The target was Immunity protein 53 from Nocardioidaceae, possibly a single domain of it.

Target sequence: MLNYLDLLMEWTQDWNGVGRPGPSARAQLGDANVEKPSAWLVLEGEDAAGQLTVWDSGECELEAYRVADGAVVMLEHRDLSTAEDLWSACQALVVACGGTTG

Starting nanobody, numbered sequentially along its chain: QVQLQESGGGLVQAGGSLRLSCAVSGSISGVRAFGWYRQAPGKQREFVASILPFGLTIYRDSVKGRFTISRDNAKNTVYLQMNSLKPEDTAVYYCNAKSLNAEDRNALDDYWGQGTQVTVSS

In silico complex, binder last:
Amino acid sequence: MLNYLDLLMEWTQDWNGVGRPGPSARAQLGDANVEKPSAWLVLEGEDAAGQLTVWDSGECELEAYRVADGAVVMLEHRDLSTAEDLWSACQALVVACGGTTG
Amino acid sequence: QVQLQESGGGLVQAGGSLRLSCAVSGSISGVRAFGWYRQAPGKQREFVASILPFGLTIYRDSVKGRFTISRDNAKNTVYLQMNSLKPEDTAVYYCNAKSLNAEDRNALDDYWGQGTQVTVSS
């Protein structure tokens, strides 16, 4: 069984550990004492910033906002089935926040 | 379904400070972002700052370092602390909420307050 929350924390650690140019990242586990635990990732780029929330159910929400005018530039709901689905969601948020995926 | 009421505007000398408040009521469970916008006479409304759940704040470059957006969930209030005010900050300031659309979970609806006037004299 996949643990999406741990996978998000691992992705974020790997993102920060390679010293790449691109949006800064931080992630946090939510309250473990609820029926539907979650974790979230915040990415901050020069021109856009956003967040990804994932629940242990595999539900995932992505949103990004343009810094210049506050406009929403990404708002997506995804249902994850694999670790690769989570990587794809994180990569989409990186691109939305002005980053590149290698 | 979201109602927003601004307060705290007024006249202040350049270099001064002012704190705006936005009282939030109604159905707030779907709100994804609160923000402040401003509109000076003869200009388009412009973004000032936004705050998202988990601590993400976004600022227009011209106010970054001078303005701070924050929220107090216990009081259902959003604040804009404005320091080092300049005459070019003179505008009507509007509170904004972006809430999930009930019929399209990939869409946000904007809700606006009535606005509060901020005037910065030289």

Every structure and outcome described here came from computation, and no binding was measured.

The first design, L56→R in the nanobody's CDR2, scored below the starting sequence. The leucine had rested against V42, E44, A49 and G50 of the target. Arginine formed a salt bridge with E44 but also brought its positive charge close to the target's R26. Repulsion and the loss of nonpolar packing probably outweighed both the new ion pair and an added contact between framework F47 and target A68. The starting sequence remained the current lead.

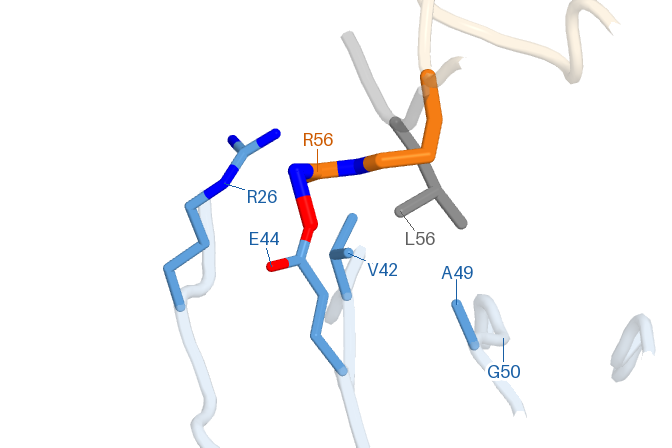
L56→R, with the old side chain in gray, the new one in orange and target residues R26, V42, E44, A49 and G50 in blue. These views use one predicted model apiece and draw its polar contacts as dashes; a bond that most other predictions lack is treated as absent in the text.

With Y59→F, also in CDR2, predicted binding was essentially unchanged. Both rings only grazed the target's V67, so the hydroxyl that distinguishes them seemed to contribute little. Tyrosine was retained.

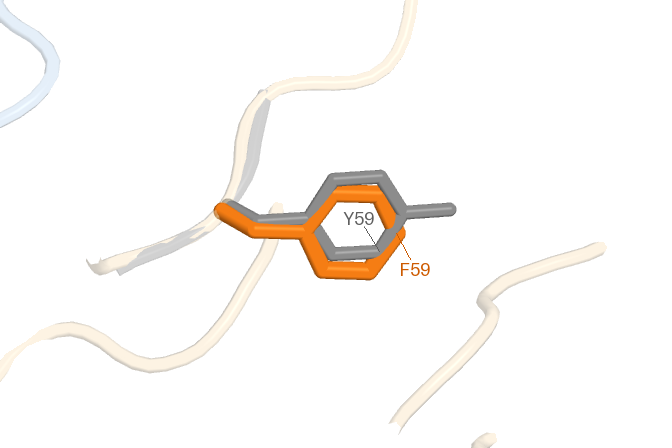
Y59→F, with no target residue near enough to be drawn.

In CDR1, A33→W was predicted to impair binding. Alanine had sat against target Y65, and tryptophan kept that contact while reaching G70. The nanobody's Y37 gained packing and a backbone hydrogen bond at target D69, and its F47 met A68, but its L56 lost touch with A49. The bulky indole may have shifted the nanobody out of a better fit, despite the added contacts. The change was dropped.

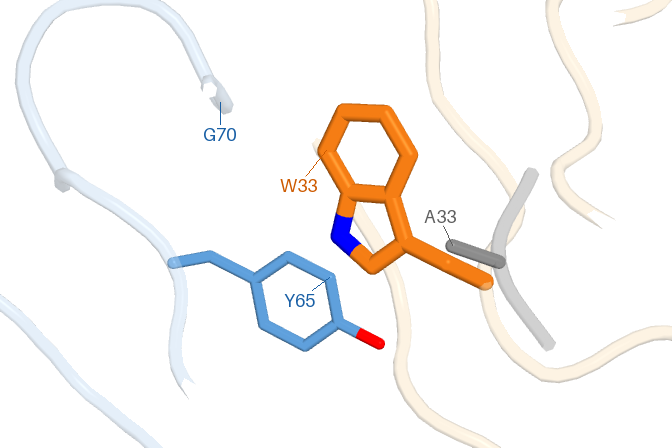
A33→W beside target Y65 and G70.

The CDR3 pair R105→Y/A107→L also scored below the current lead. Arginine had lain against target H77, whereas tyrosine only brushed L75. At position 107, alanine had been at the margin of target L75, and leucine found no consistent partner. Losing the H77 contact was a plausible cost, although the two changes were not tested separately. Neither was kept.

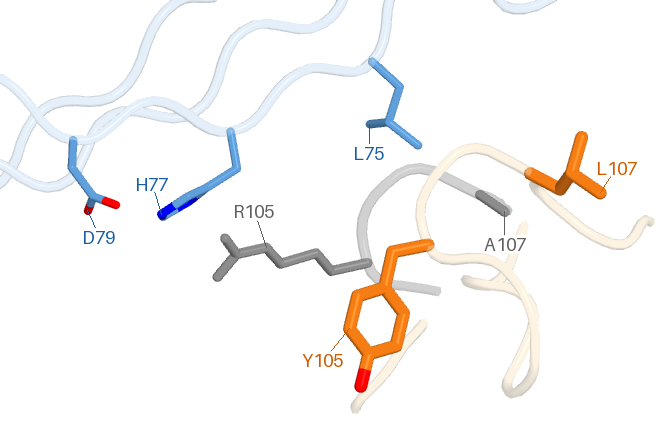
R105→Y/A107→L near target L75, H77 and D79.

Predicted binding was sharply reduced by I58→W/K98→L, in CDR2 and CDR3 respectively. Isoleucine had nestled against target A49, Y65 and V67, while lysine had only skimmed Y65 and G70. The variant could not be placed reliably on the target, so its contacts offered no explanation. Tryptophan may have been too large for the site, but the lysine replacement could also have contributed. The current lead stood.

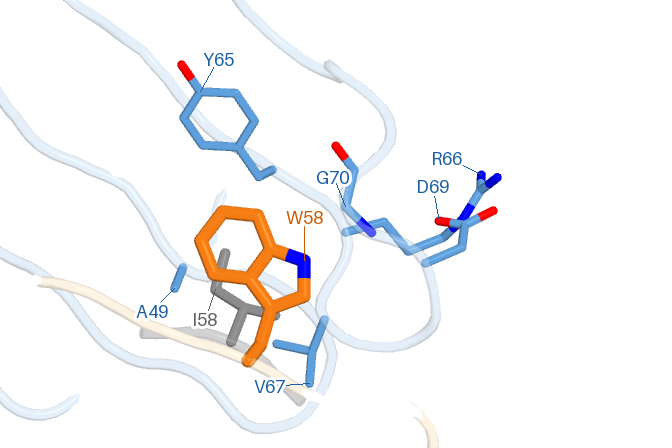
I58→W among target A49, Y65, R66, V67, D69 and G70.

P53→R, in CDR2, was predicted to improve binding. Proline had made no lasting contact, but arginine formed a hydrogen bond with target T53 and salt bridges with E61 and E63, the glutamates already engaged by the nanobody's R32. In CDR3, R105 also gained a backbone hydrogen bond with target H77. A long, positively charged side chain appeared well matched to this acidic patch, and the design became the current lead.

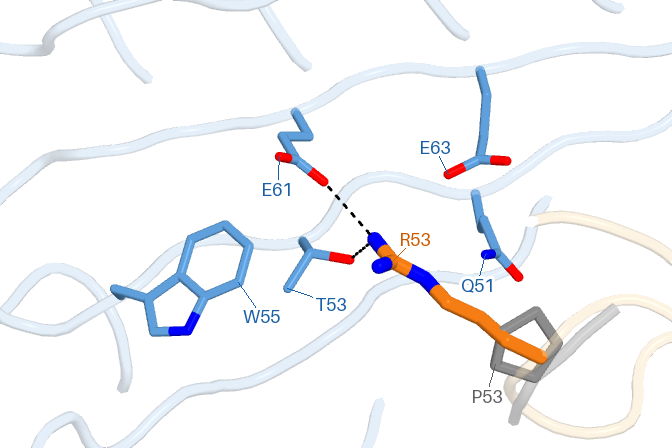
P53→R with target Q51, T53, W55, E61 and E63.

The next design, L56→G/I58→V, scored far below that lead. Glycine removed the side chain that had covered target V42, E44, A49 and G50, and valine shortened the one that had met A49, Y65 and V67. No dependable binding arrangement emerged. The loss of nonpolar surface from CDR2 was a likely cause, perhaps compounded by the flexibility of glycine. Both changes were discarded.

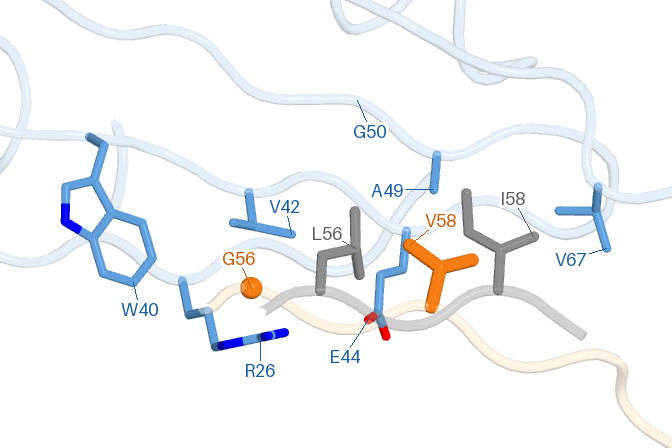
L56→G/I58→V with target R26, W40, V42, E44, A49, G50 and V67.

For I58→A/N106→T, predicted binding was again greatly reduced. Alanine offered little to replace the isoleucine's packing against target A49, Y65 and V67, while the original N106 in CDR3 had only lightly touched L75, E76 and H77. The prediction did not settle on a convincing complex. Position 58 was the more obvious suspect because it had more contact to lose, but the pair could not establish that, and neither change was carried forward.

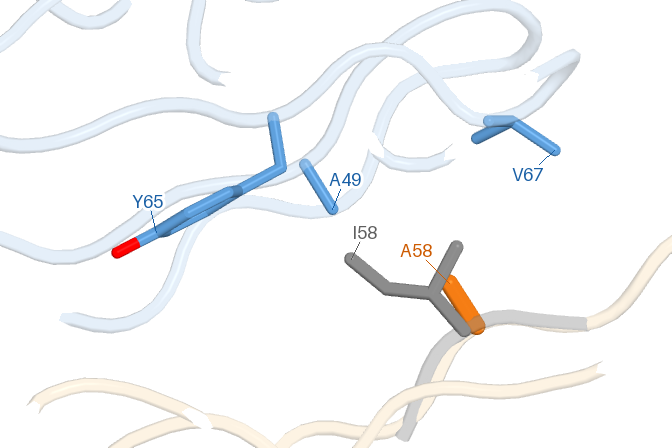
I58→A, overlaid on the earlier design's pose, with target A49, Y65 and V67.

F54→Y, in CDR2, scored above the current lead. Phenylalanine had leaned on target W40, Q51 and T53. Tyrosine kept the packing against W40 and Q51, and added a hydrogen bond to T53 and a backbone hydrogen bond with Q51, although the nanobody's L56 lost contact with G50. An aromatic ring with a polar tip seemed to suit a site where a tryptophan adjoined polar side chains. This design took over as the current lead.

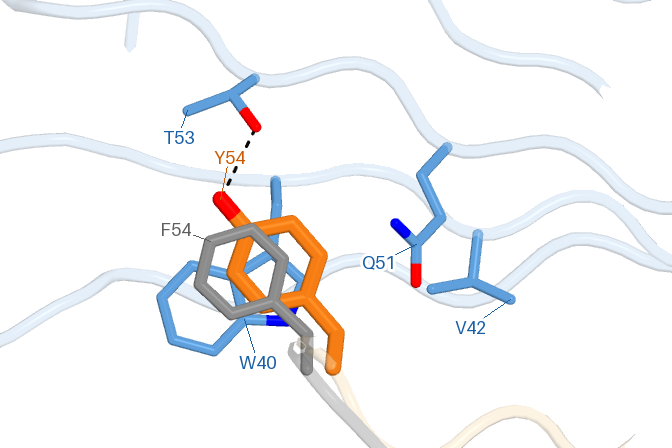
F54→Y against target W40, V42, Q51 and T53.

Y54→F/I58→L was predicted to impair binding severely. The restored phenylalanine still lay against target W40 and Q51, but the hydrogen bonds with Q51 and T53 disappeared. At position 58, leucine touched target Y65 in place of the isoleucine's A49 and V67. The result agreed with the advantage of tyrosine just seen, though the leucine's share of the decline was uncertain. The current lead kept Y54 and I58.

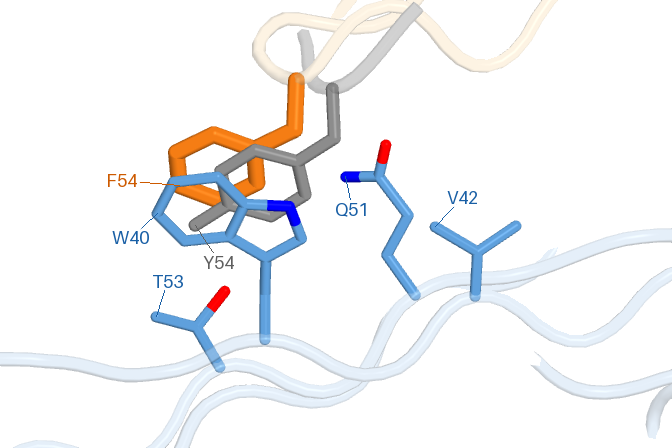
Y54→F against target W40, V42, Q51 and T53.

A single CDR1 change, R32→F, left the design scoring far below the current lead. Arginine had formed salt bridges with target E61 and E63. Phenylalanine instead lay against E63, Y65 and L75 and made a backbone hydrogen bond with Q51. Elsewhere, the nanobody's I58 reached target Y65 and its K98 reached V72, but Y54 lost its backbone bond with Q51. The extra packing apparently could not compensate for removing a positive charge from beside the glutamates, so R32 stayed.

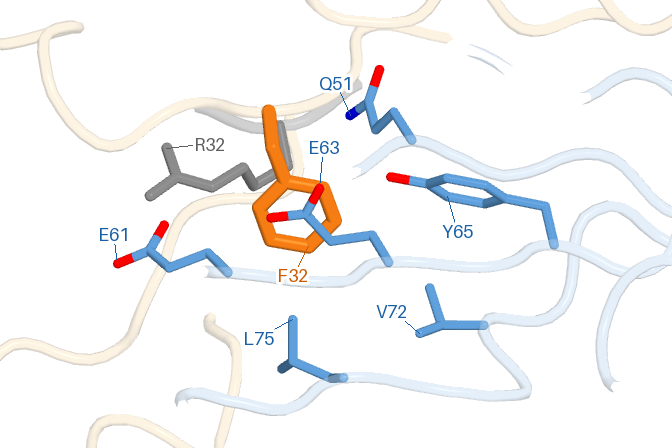
R32→F with target Q51, E61, E63, Y65, V72 and L75.

Predicted binding was also much reduced with R32→T/R53→S. Threonine touched target E63 and formed a hydrogen bond with Y65, and serine formed one with Q51, but neither could reproduce the arginines' salt bridges to E61 and E63. Once again, the nanobody's K98 gained contact with V72 while Y54 lost its backbone bond with Q51. Together with the single changes at these positions, this suggested that the acidic patch called for positive charge and that neutral polar groups were a poor substitute. Both arginines were retained.

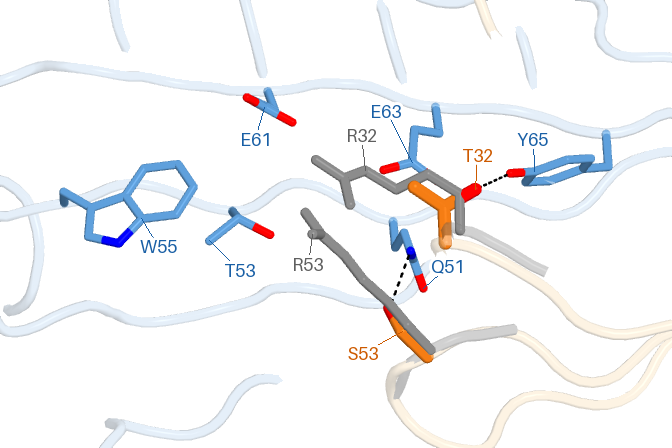
R32→T/R53→S with target Q51, T53, W55, E61, E63 and Y65.

I58→L/L108→F was predicted to improve binding. As before, leucine at 58 exchanged contacts with target A49 and V67 for one with Y65. In CDR3, F108 met the same target residues as the leucine it replaced, namely Y65, V72 and L75, and its larger ring may have covered that hydrophobic patch more fully. The nanobody's F47 also gained contact with target A68, and its K98 with V72. Since I58→L had already appeared in a much poorer design, the phenylalanine was a tempting explanation, but neither change was tested alone. Both entered the current lead.

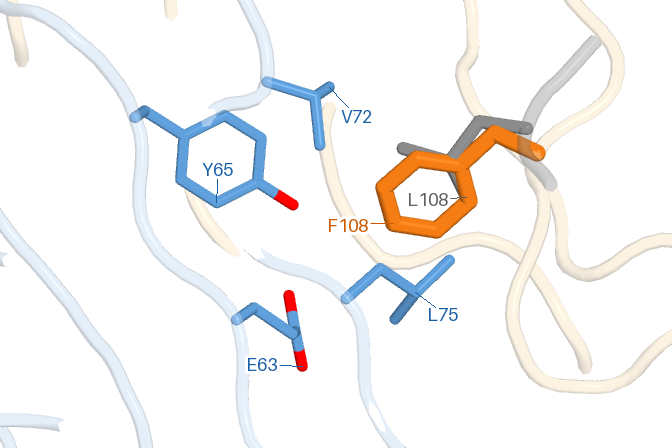
L108→F against target E63, Y65, V72 and L75.

Y54→G scored far below the new lead. Glycine preserved the backbone hydrogen bond with target Q51 but lost the ring's packing against W40, Q51 and T53, along with the hydrogen bond to T53. The effect spread, as the nanobody's A33 separated from target Y65 and its L52 from Q51. The tyrosine side chain thus seemed both to make contacts and to help seat nearby residues, and it was kept.

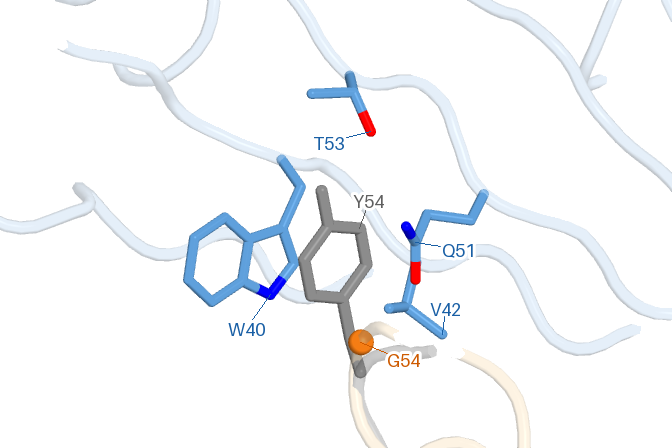
Y54→G with target W40, V42, Q51 and T53.

Y59→M made no appreciable difference to predicted binding. Methionine, like tyrosine and phenylalanine before it, stayed at the fringe of target V67, which suggested that this peripheral position did not need a ring. The current lead was left as it was.

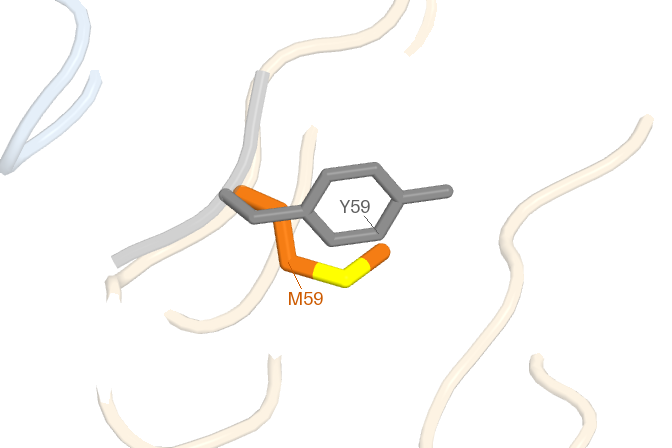
Y59→M, with no target residue within drawing range.

Predicted binding was greatly reduced by L58→Y, in CDR2. Leucine had rested on target Y65, whereas the tyrosine variant yielded no trustworthy complex. Because this change was made alone, the loss could be assigned to position 58. As with the earlier tryptophan, a large rigid ring may not have fitted, though there were no reliable contacts to confirm it. Leucine was retained.

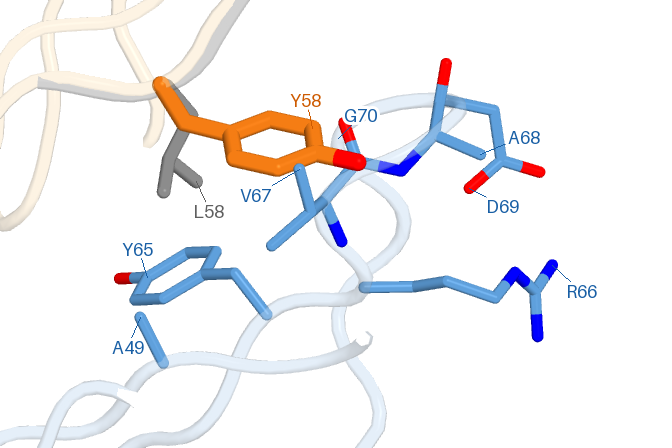
L58→Y, overlaid on the earlier design's pose, with target A49 and Y65 through G70.

The best design overall carried P53→R/F54→Y/I58→L/L108→F. It scored far above the starting nanobody, and its interface was predicted with confidence.

Final sequence: QVQLQESGGGLVQAGGSLRLSCAVSGSISGVRAFGWYRQAPGKQREFVASILRYGLTLYRDSVKGRFTISRDNAKNTVYLQMNSLKPEDTAVYYCNAKSLNAEDRNAFDDYWGQGTQVTVSS

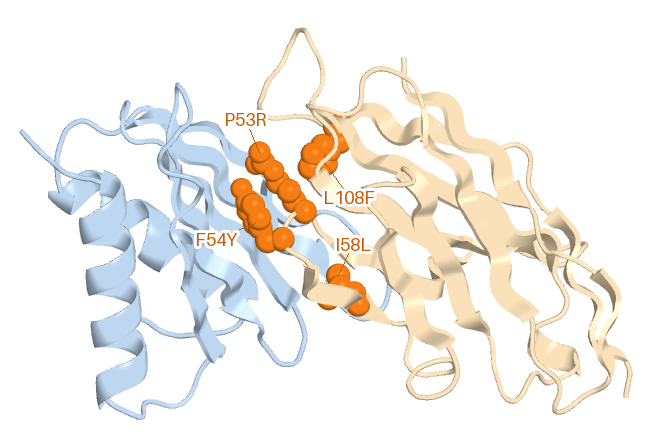
The final complex, with the target in pale blue, the nanobody in pale orange and the side chains that differ from the start as orange spheres.

Against this target, the predictions favored positive charge at nanobody positions 32 and 53, facing target E61 and E63. In the final model, both arginines paired with E61. They favored tyrosine at 54, where it could pack against target W40 and form hydrogen bonds with Q51 and T53. Medium-sized aliphatic side chains were preferred at 56, over target V42, E44 and A49, and at 58, near Y65. Around Y65, the best design had a small alanine at 33 and a phenylalanine at 108 that also covered target V72 and L75. It kept R105, which engaged target E59 and H77, and framework F47, which lay against the A68–G70 loop. Position 59 tolerated both replacements tried.

The predictions disfavored neutral replacements for the arginines facing the acidic patch, positive charge at 56 near target R26, large aromatic rings at 33 or 58, and removal of the ring at 54. Designs that shortened 56 or 58 also fared badly, although always with a second change present. Added contacts alone were a poor guide, and the favored side chains were those whose charge and size matched the target surface beside them.